The target was a SWIM zinc finger family protein from Labilithrix, possibly just one domain of it, with this sequence: MASPFAHVLHQAMIAKLARGPALARGRAYAAERRVMSMARKETQIVAVVRGTSFYAVSLWVGDDGLGYVCSCPCGAEGDFCKHCVAVAVTWVEAHPPNPPK

The starting binder was a nanobody: QVQLQESGGGLVQPGGSLRLSCAASGRIFSTDNMSWFRQAPGKEREFVAVAPRGFGITFYADSVQGRFTVSRDDAKNTVYLQMNSLKPEDTAVYYCAIRRPSRDGRPYRYWGQGTQVTVSS

A model of the two together, with the target as the first chain:
């Protein structure tokens, strides 16, 4: 069964939300296994990512897109930071691909 | 359009408490992030706290961790900041902000007018 995230959380959306070096850095973080924990609670993902410190990330399904937040400085300012990318990539790689276009 | 109005600021003695409110008018999207920032005289604006979504994680700046508590009332489109054990260095204008994701990946940012908090004996 497709997850409730499939509509709003896929590789194309991750690439669209990430700016500057965040996409490449976040993908590296995922490959380096820096997503220390990740759990789904209904339509929300909560995770902890190891960077310079431990950062909390939450992604959630909204009416018309992906909601996101991270406790790092860039995330606190509202960015879809490398930690958000790391969590999102880890989730998408662990779940069925989106339907073909 | 969304408009933000902060309230609850004032003068308080060190060790005192205040509760700030931020009421949003207009449509609030489920993907919006609501947060508090502050700006002291002569300093850059700094992050204070972000209100959680549902079971989400609440984040605080290190300087306020353990003293400030943020909450939301989604039915009233209102976010609150409970400030306890206030110190003179908490003196600032406090701003409510919304970050709204957009279809092209560049989020919109909406700011309130701010409310003054002064901590002085």
């Amino acid at each position: 069964m497709a997850s409730p995230f499939a509509h709003v959380l896929h590789q194309a959306m991750i690439a669209k939300l990430a700016r500057g070096p965040a996409l490449a850095r976040g993908r590296a973080y995922a490959a380096e296994r820096r997503v220390m924990s990740m759990a789904r609670k209904e339509t929300q993902i909560v995770a902890v990512v190891r960077g310079t410190s431990f950062y909390a990330v939450s992604l959630w399904v909204g009416d018309d897109g992906l909601g996101y937040v991270c406790s790092c400085p860039c995330g606190a300012e509202g960015d879809f930071c490398k930690h958000c990318v790391a969590v999102a990539v880890t989730w998408v790689e662990a779940h069925p691909p989106n339907p073909p276009k | 359009q969304v408009q933000l109005q902060e309230s609850g600021g004032g003068l308080v003695q060190p060790g005192g408490s205040l509760r700030l409110s931020c009421a949003a008018s207009g449509r609030i999207f489920s993907t919006d992030n609501m947060s508090w920032f502050r700006q002291a005289p002569g300093k850059e604006r700094e992050f204070v706290a972000v209100a959680p979504r549902g079971f989400g994680i609440t984040f605080y700046a290190d300087s306020v961790q353990g003293r400030f508590t943020v909450s939301r009332d989604d039915a009233k489109n209102t976010v609150y900041l409970q400030m306890n054990s206030l110190k003179p260095e908490d003196t600032a204008v406090y701003y409510c902000a919304i970050r709204r994701p957009s279809r092209d990946g560049r989020p919109y940012r909406y700011w309130g007018q701010g409310t003054q908090v002064t901590v002085s004996s």

The site lay across the target's strands around W60 and Y68, flanked by the acidic D63–D64 loop, a stretch from A76 to D79, and R19. Every structure and outcome here was computed, and none came from an experiment. Numbering runs sequentially along each chain, without an antibody scheme.

At the start, the binder's CDR1 lay along target residues W60 to Y68, and its CDR2 covered a patch including V46, A56 and V69. CDR3 reached Y68, E77 and R19, while framework residue F47 rested on the target's A76. A script chose the replacements, all in the binder, and each trial was built on the running best.

The first trial, F55G/R109Y, was predicted to impair binding severely. In CDR2, F55 had leaned on the target's K41, and in CDR3, R109 had hydrogen-bonded to the backbone of E77. Glycine removed the ring, and tyrosine removed a positive charge near an acidic residue. The variant could not be placed reliably on the target, so either loss might have been responsible.

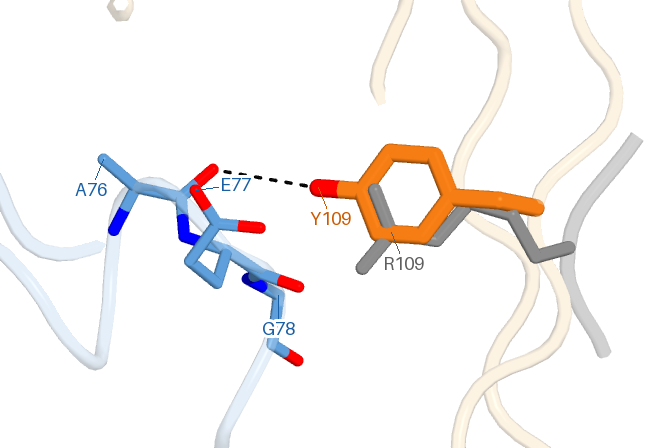
R109Y beside target residues A76, E77 and G78, with the old side chain in gray, the new one in orange and the target in blue. Only one of the repeated predictions is pictured each time, with dashes for its possible hydrogen bonds; only those that persist from model to model count as bonds in the text.

Next came G56P in CDR2, which was predicted to impair binding. The backbone of G56 had hydrogen-bonded to the target's Q44, whereas proline made no consistent contact. Proline lacks a backbone NH and restricts the shape of a loop, and either property could have cost that bond. CDR1 gained some contacts around G62 to D64, evidently too little to compensate.

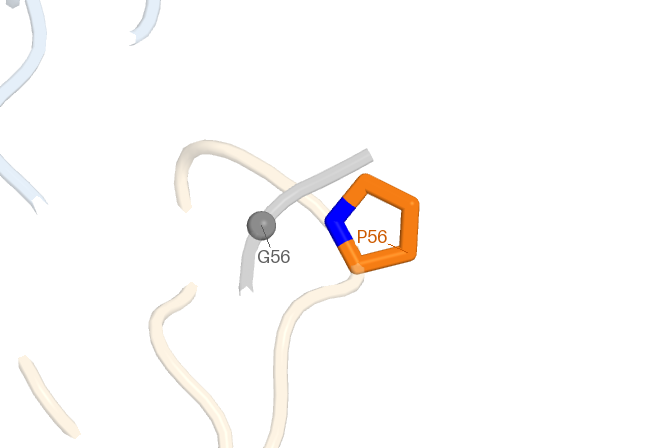
G56P, with the old binder laid onto the new pose and no target residue near enough to draw.

The third trial, I57L/F59P, also weakened predicted binding. Leucine at 57 kept isoleucine's contact with the target's A56 but lost V46. F59 had spread across A56, V69, C70 and S71, and proline reached only V69 and S71. Thinner coverage of this largely nonpolar patch was a plausible cause, though the two CDR2 replacements were not separated.

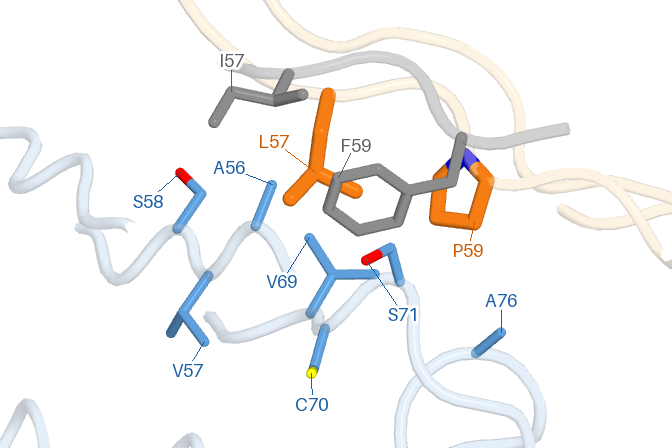
I57L and F59P near target residues A56, V69, C70 and S71.

T31Q/R99F left predicted binding about where it was. In CDR1, T31 had rested against the target's G65, L66 and G67, while the longer glutamine hydrogen-bonded to the backbone of D63 and D64. In CDR3, phenylalanine gave up R99's bond to the Y68 backbone and lay against E77 and G78. The binder's R109 also gained a salt bridge to D79. Gains and losses seemed to cancel, and the starting design remained the running best.

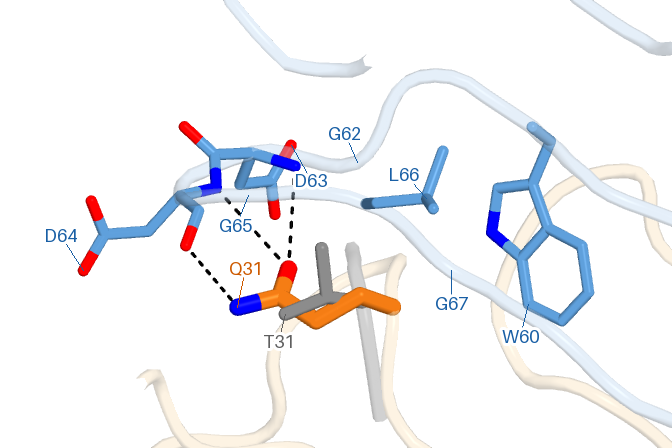
T31Q beside the target's W60 and the stretch from G62 to G67.

For F55W/G105V, the prediction was a large loss of binding. Tryptophan enlarged the ring that had met the target's K41, and valine added a branched side chain where CDR3 had only grazed K16, L17 and R19. Crowding or a distorted loop was conceivable, but no trustworthy complex emerged to show which.

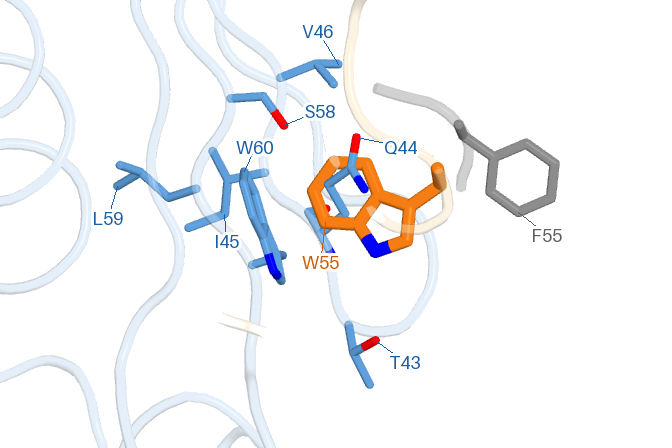
F55W laid onto the earlier design's pose, near target residues Q44, V46, S58 and W60.

The sixth trial, D104W/R109Y, was predicted to impair binding sharply. Both charged CDR3 residues became aromatic: D104, whose backbone had bonded to the target's R19, and R109, which had bonded to E77. Again the binder's position was left uncertain. R109Y had now appeared in two such variants, which cast suspicion on it without isolating it.

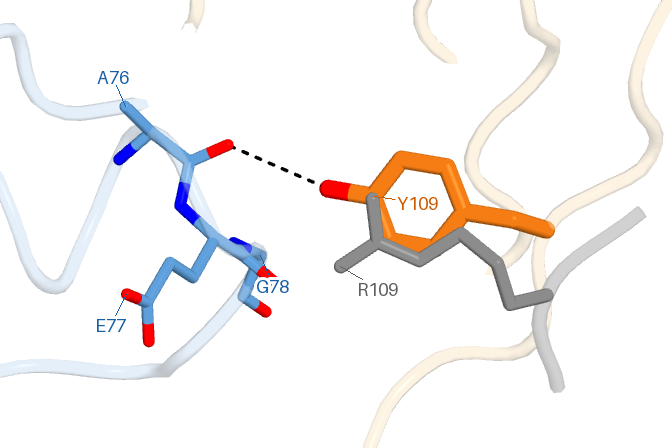
R109Y next to target residues A76, E77 and G78.

N33L, in CDR1, was predicted to improve binding. Asparagine had hydrogen-bonded to the backbone of the target's Y68, and leucine instead nestled against W60 and V69. The binder settled differently, with T31 taking over from S30 in bonding to W60. Burying a nonpolar side chain against these hydrophobic residues may have outweighed the lost bond, though the rearrangement could also have contributed. N33L became the running best.

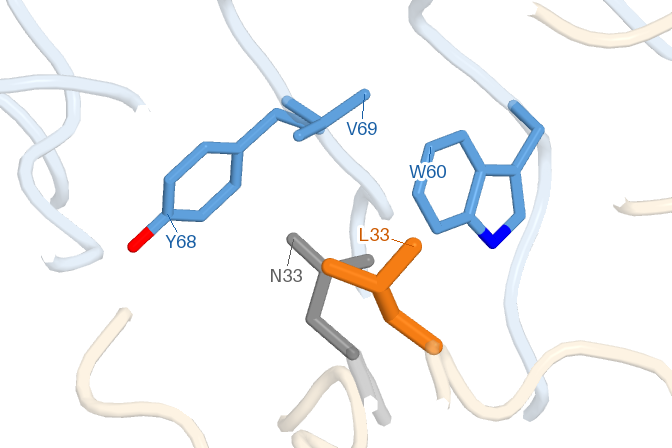
N33L among target residues W60, Y68 and V69.

On that background, T31I was predicted to impair binding greatly. Threonine had been lying against the target's W60 and G62, with its backbone bonded to W60. Isoleucine held no lasting contact, and the binder moved, also losing R53's contact with W60. Since both side chains branch near the backbone, the likely trouble was the extra bulk or the missing hydroxyl.

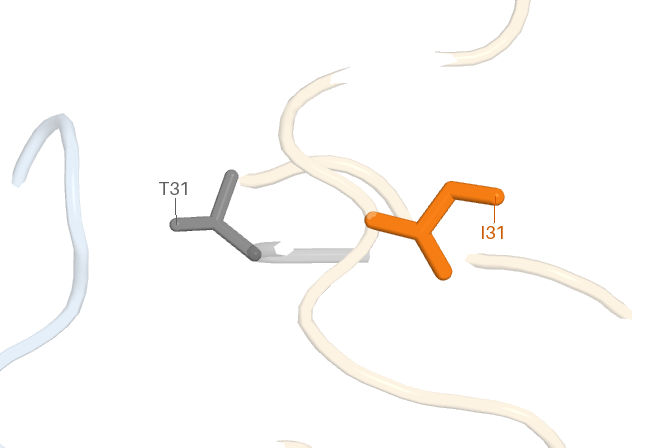
T31I, with the old binder laid onto the new pose and no target residue within drawing range.

The ninth trial, I57P/P101V, brought a predicted improvement in binding. I57 had covered the target's A56, V57, S58 and V69, yet proline merely brushed V46. In CDR3, P101 had sat against G62 and G65 to G67, and valine lay against Y68. The binder repositioned, restoring S30's bonds to W60 and D63. These contacts did not readily explain the gain, and neither replacement could be credited alone. Both joined N33L in the running best.

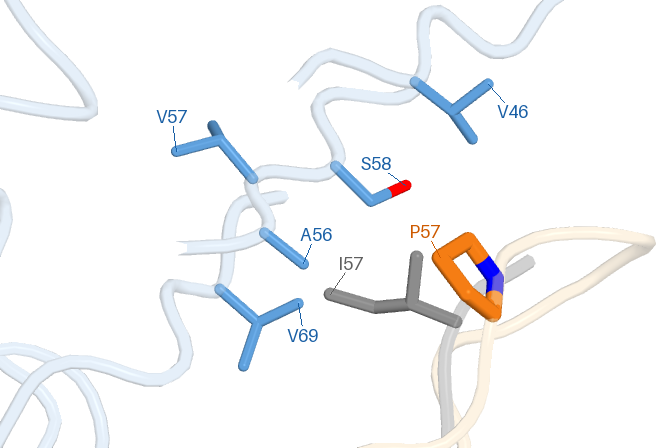
I57P facing target residues V46, A56, V57, S58 and V69.

A large drop in predicted binding followed with L33D/P57K. L33 had been touching the target's V69, and P57 sat at the edge of V46, so both replacements brought charge to nonpolar surroundings. Shedding water from charged groups is costly, which might explain the result, but there was no dependable model of the complex to inspect.

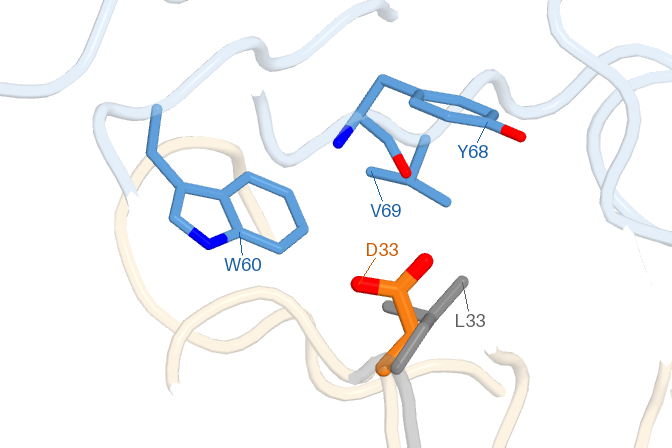
L33D laid onto the earlier design's pose, near target residues W60, Y68 and V69.

T31H was predicted to impair binding. In the running best, threonine hydrogen-bonded to the target's D64 and fitted against G65, L66 and G67. Histidine retained only G65. Together with the isoleucine result, this suggested that a rigid or branched increase in bulk fitted poorly here, whereas flexible, polar glutamine had been accommodated in its paired trial.

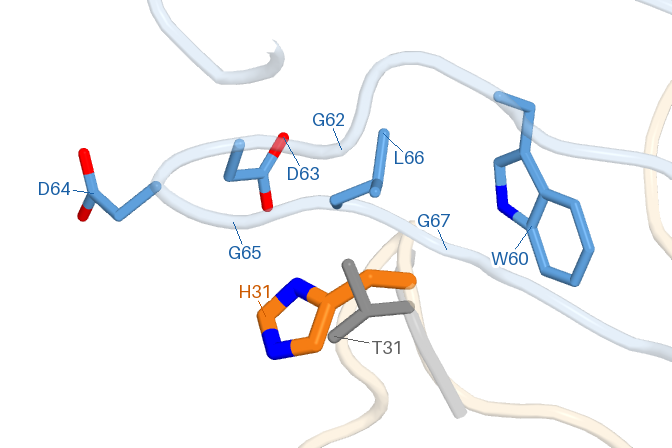
T31H beside the target's W60 and the stretch from G62 to G67.

In the twelfth trial, L33H/P57I reduced predicted binding. Histidine still met the target's V69, and isoleucine reached A56 and S58, which proline had not. Elsewhere, however, the binder's R109 lost its salt bridge to E77. That loss or a poorer fit of the polar ring may have mattered, but the contacts gave no clear answer.

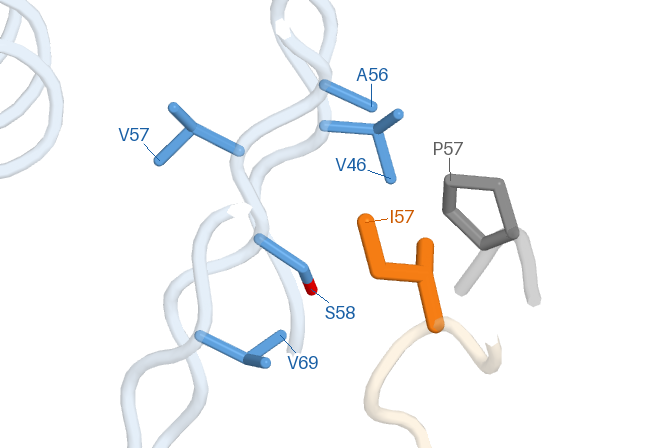
P57I near target residues V46, A56, S58 and V69.

S30D, in CDR1, made little difference to predicted binding. Aspartate preserved serine's hydrogen bonds to the target's W60 and to the backbone of D63, and added contact with G62. It also brought a negative charge close to D63, which may have offset any benefit. The running best kept serine.

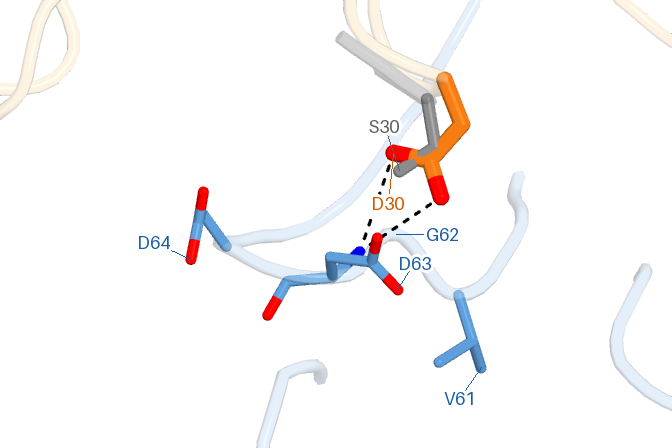
S30D next to target residues G62, D63 and D64.

L33N/P57L was likewise predicted to leave binding essentially unchanged, and was not carried forward. Asparagine only skimmed the target's W60 and V69, while leucine at 57 covered A56, V57 and S58. Better coverage at one position may have made up for less at the other. Neither L33 nor P57 was therefore indispensable. R109's salt bridge to E77 disappeared here too, so its loss alone was an unconvincing explanation for the L33H/P57I result.

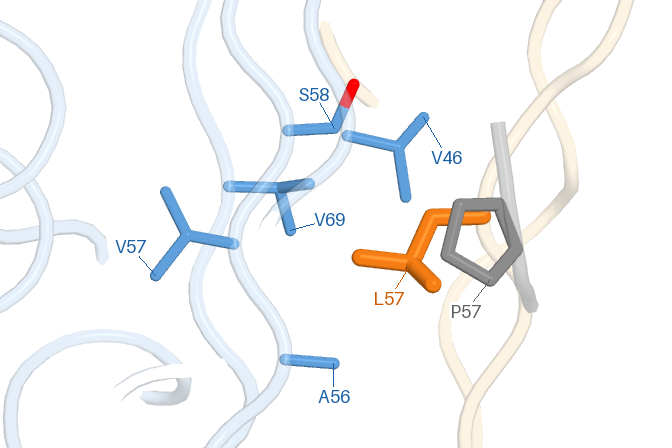
P57L facing target residues V46, A56, V57 and S58.

The pair F55E/V101S was predicted to impair binding. F55 had leaned on the target's K41 and bonded through its backbone to Q44. Glutamate lost both and sat near the like charge of E42. At 101, serine exchanged valine's nonpolar contact with Y68 for a hydrogen bond. Repulsion and lost packing were both reasonable explanations.

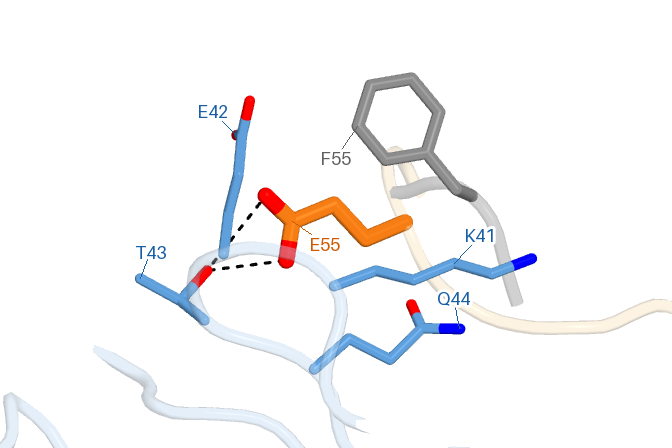
F55E beside target residues K41, E42 and Q44.

With S30T/R99I, predicted binding fell steeply. Threonine kept serine's bonds to the target's W60 and D63. R99 had lain against Y68 and G78 and hydrogen-bonded to the backbone of both, but isoleucine touched only E77, and R109's salt bridge was lost as well. The contacts pointed toward position 99, although this was not isolated. Phenylalanine had been tolerated there alongside T31Q, so reach toward G78 may have mattered more than charge.

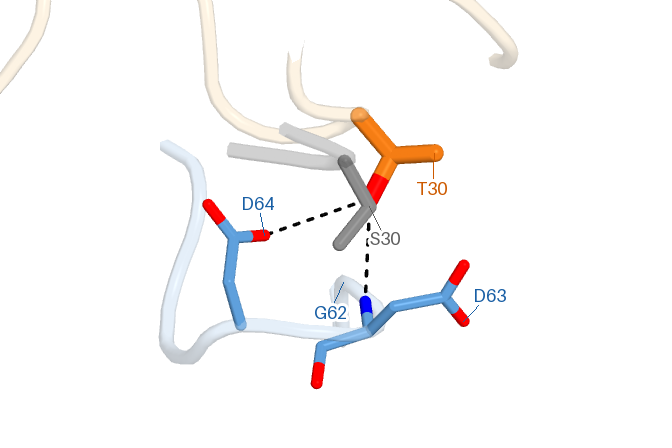
S30T next to target residues G62, D63 and D64.

The best design overall was N33L/I57P/P101V, predicted to bind far better than the start, with a confidently modelled interface. Its sequence was: QVQLQESGGGLVQPGGSLRLSCAASGRIFSTDLMSWFRQAPGKEREFVAVAPRGFGPTFYADSVQGRFTVSRDDAKNTVYLQMNSLKPEDTAVYYCAIRRVSRDGRPYRYWGQGTQVTVSS

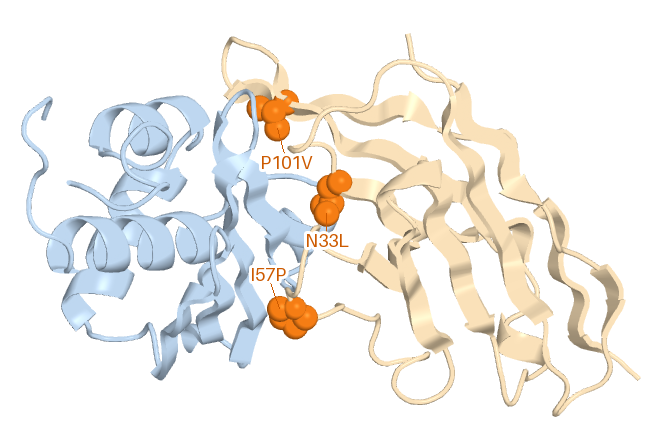
The final complex, with the target in pale blue, the binder in pale orange and the side chains that differ from the start as orange spheres.

Taken together, the predictions favored a binder with nonpolar cover over the target's strands and hydrogen bonds around the edges. L33, P52 and F59 gathered on the target's V69, with F59 extending to A56, C70 and S71, while V101 met Y68 and F47 met A76. Position 57 accepted proline, or leucine when paired with N33. Along the target's W60-to-G67 stretch, the predictions favored small polar side chains, serine or aspartate at 30 and threonine at 31. Near Q44 they favored glycine at 56 and keeping phenylalanine at 55 against K41. Long arginines at 99 and 109 suited the backbone of Y68 and G78 and the acidic E77.

The clearest replacements to avoid were isoleucine or histidine at 31 and proline at 56, each predicted to impair binding on its own. On the weaker evidence of paired replacements, the predictions also disfavored charge at 33 and 57, proline at 59, isoleucine at 99, tyrosine at 109, and glycine, tryptophan or glutamate at 55.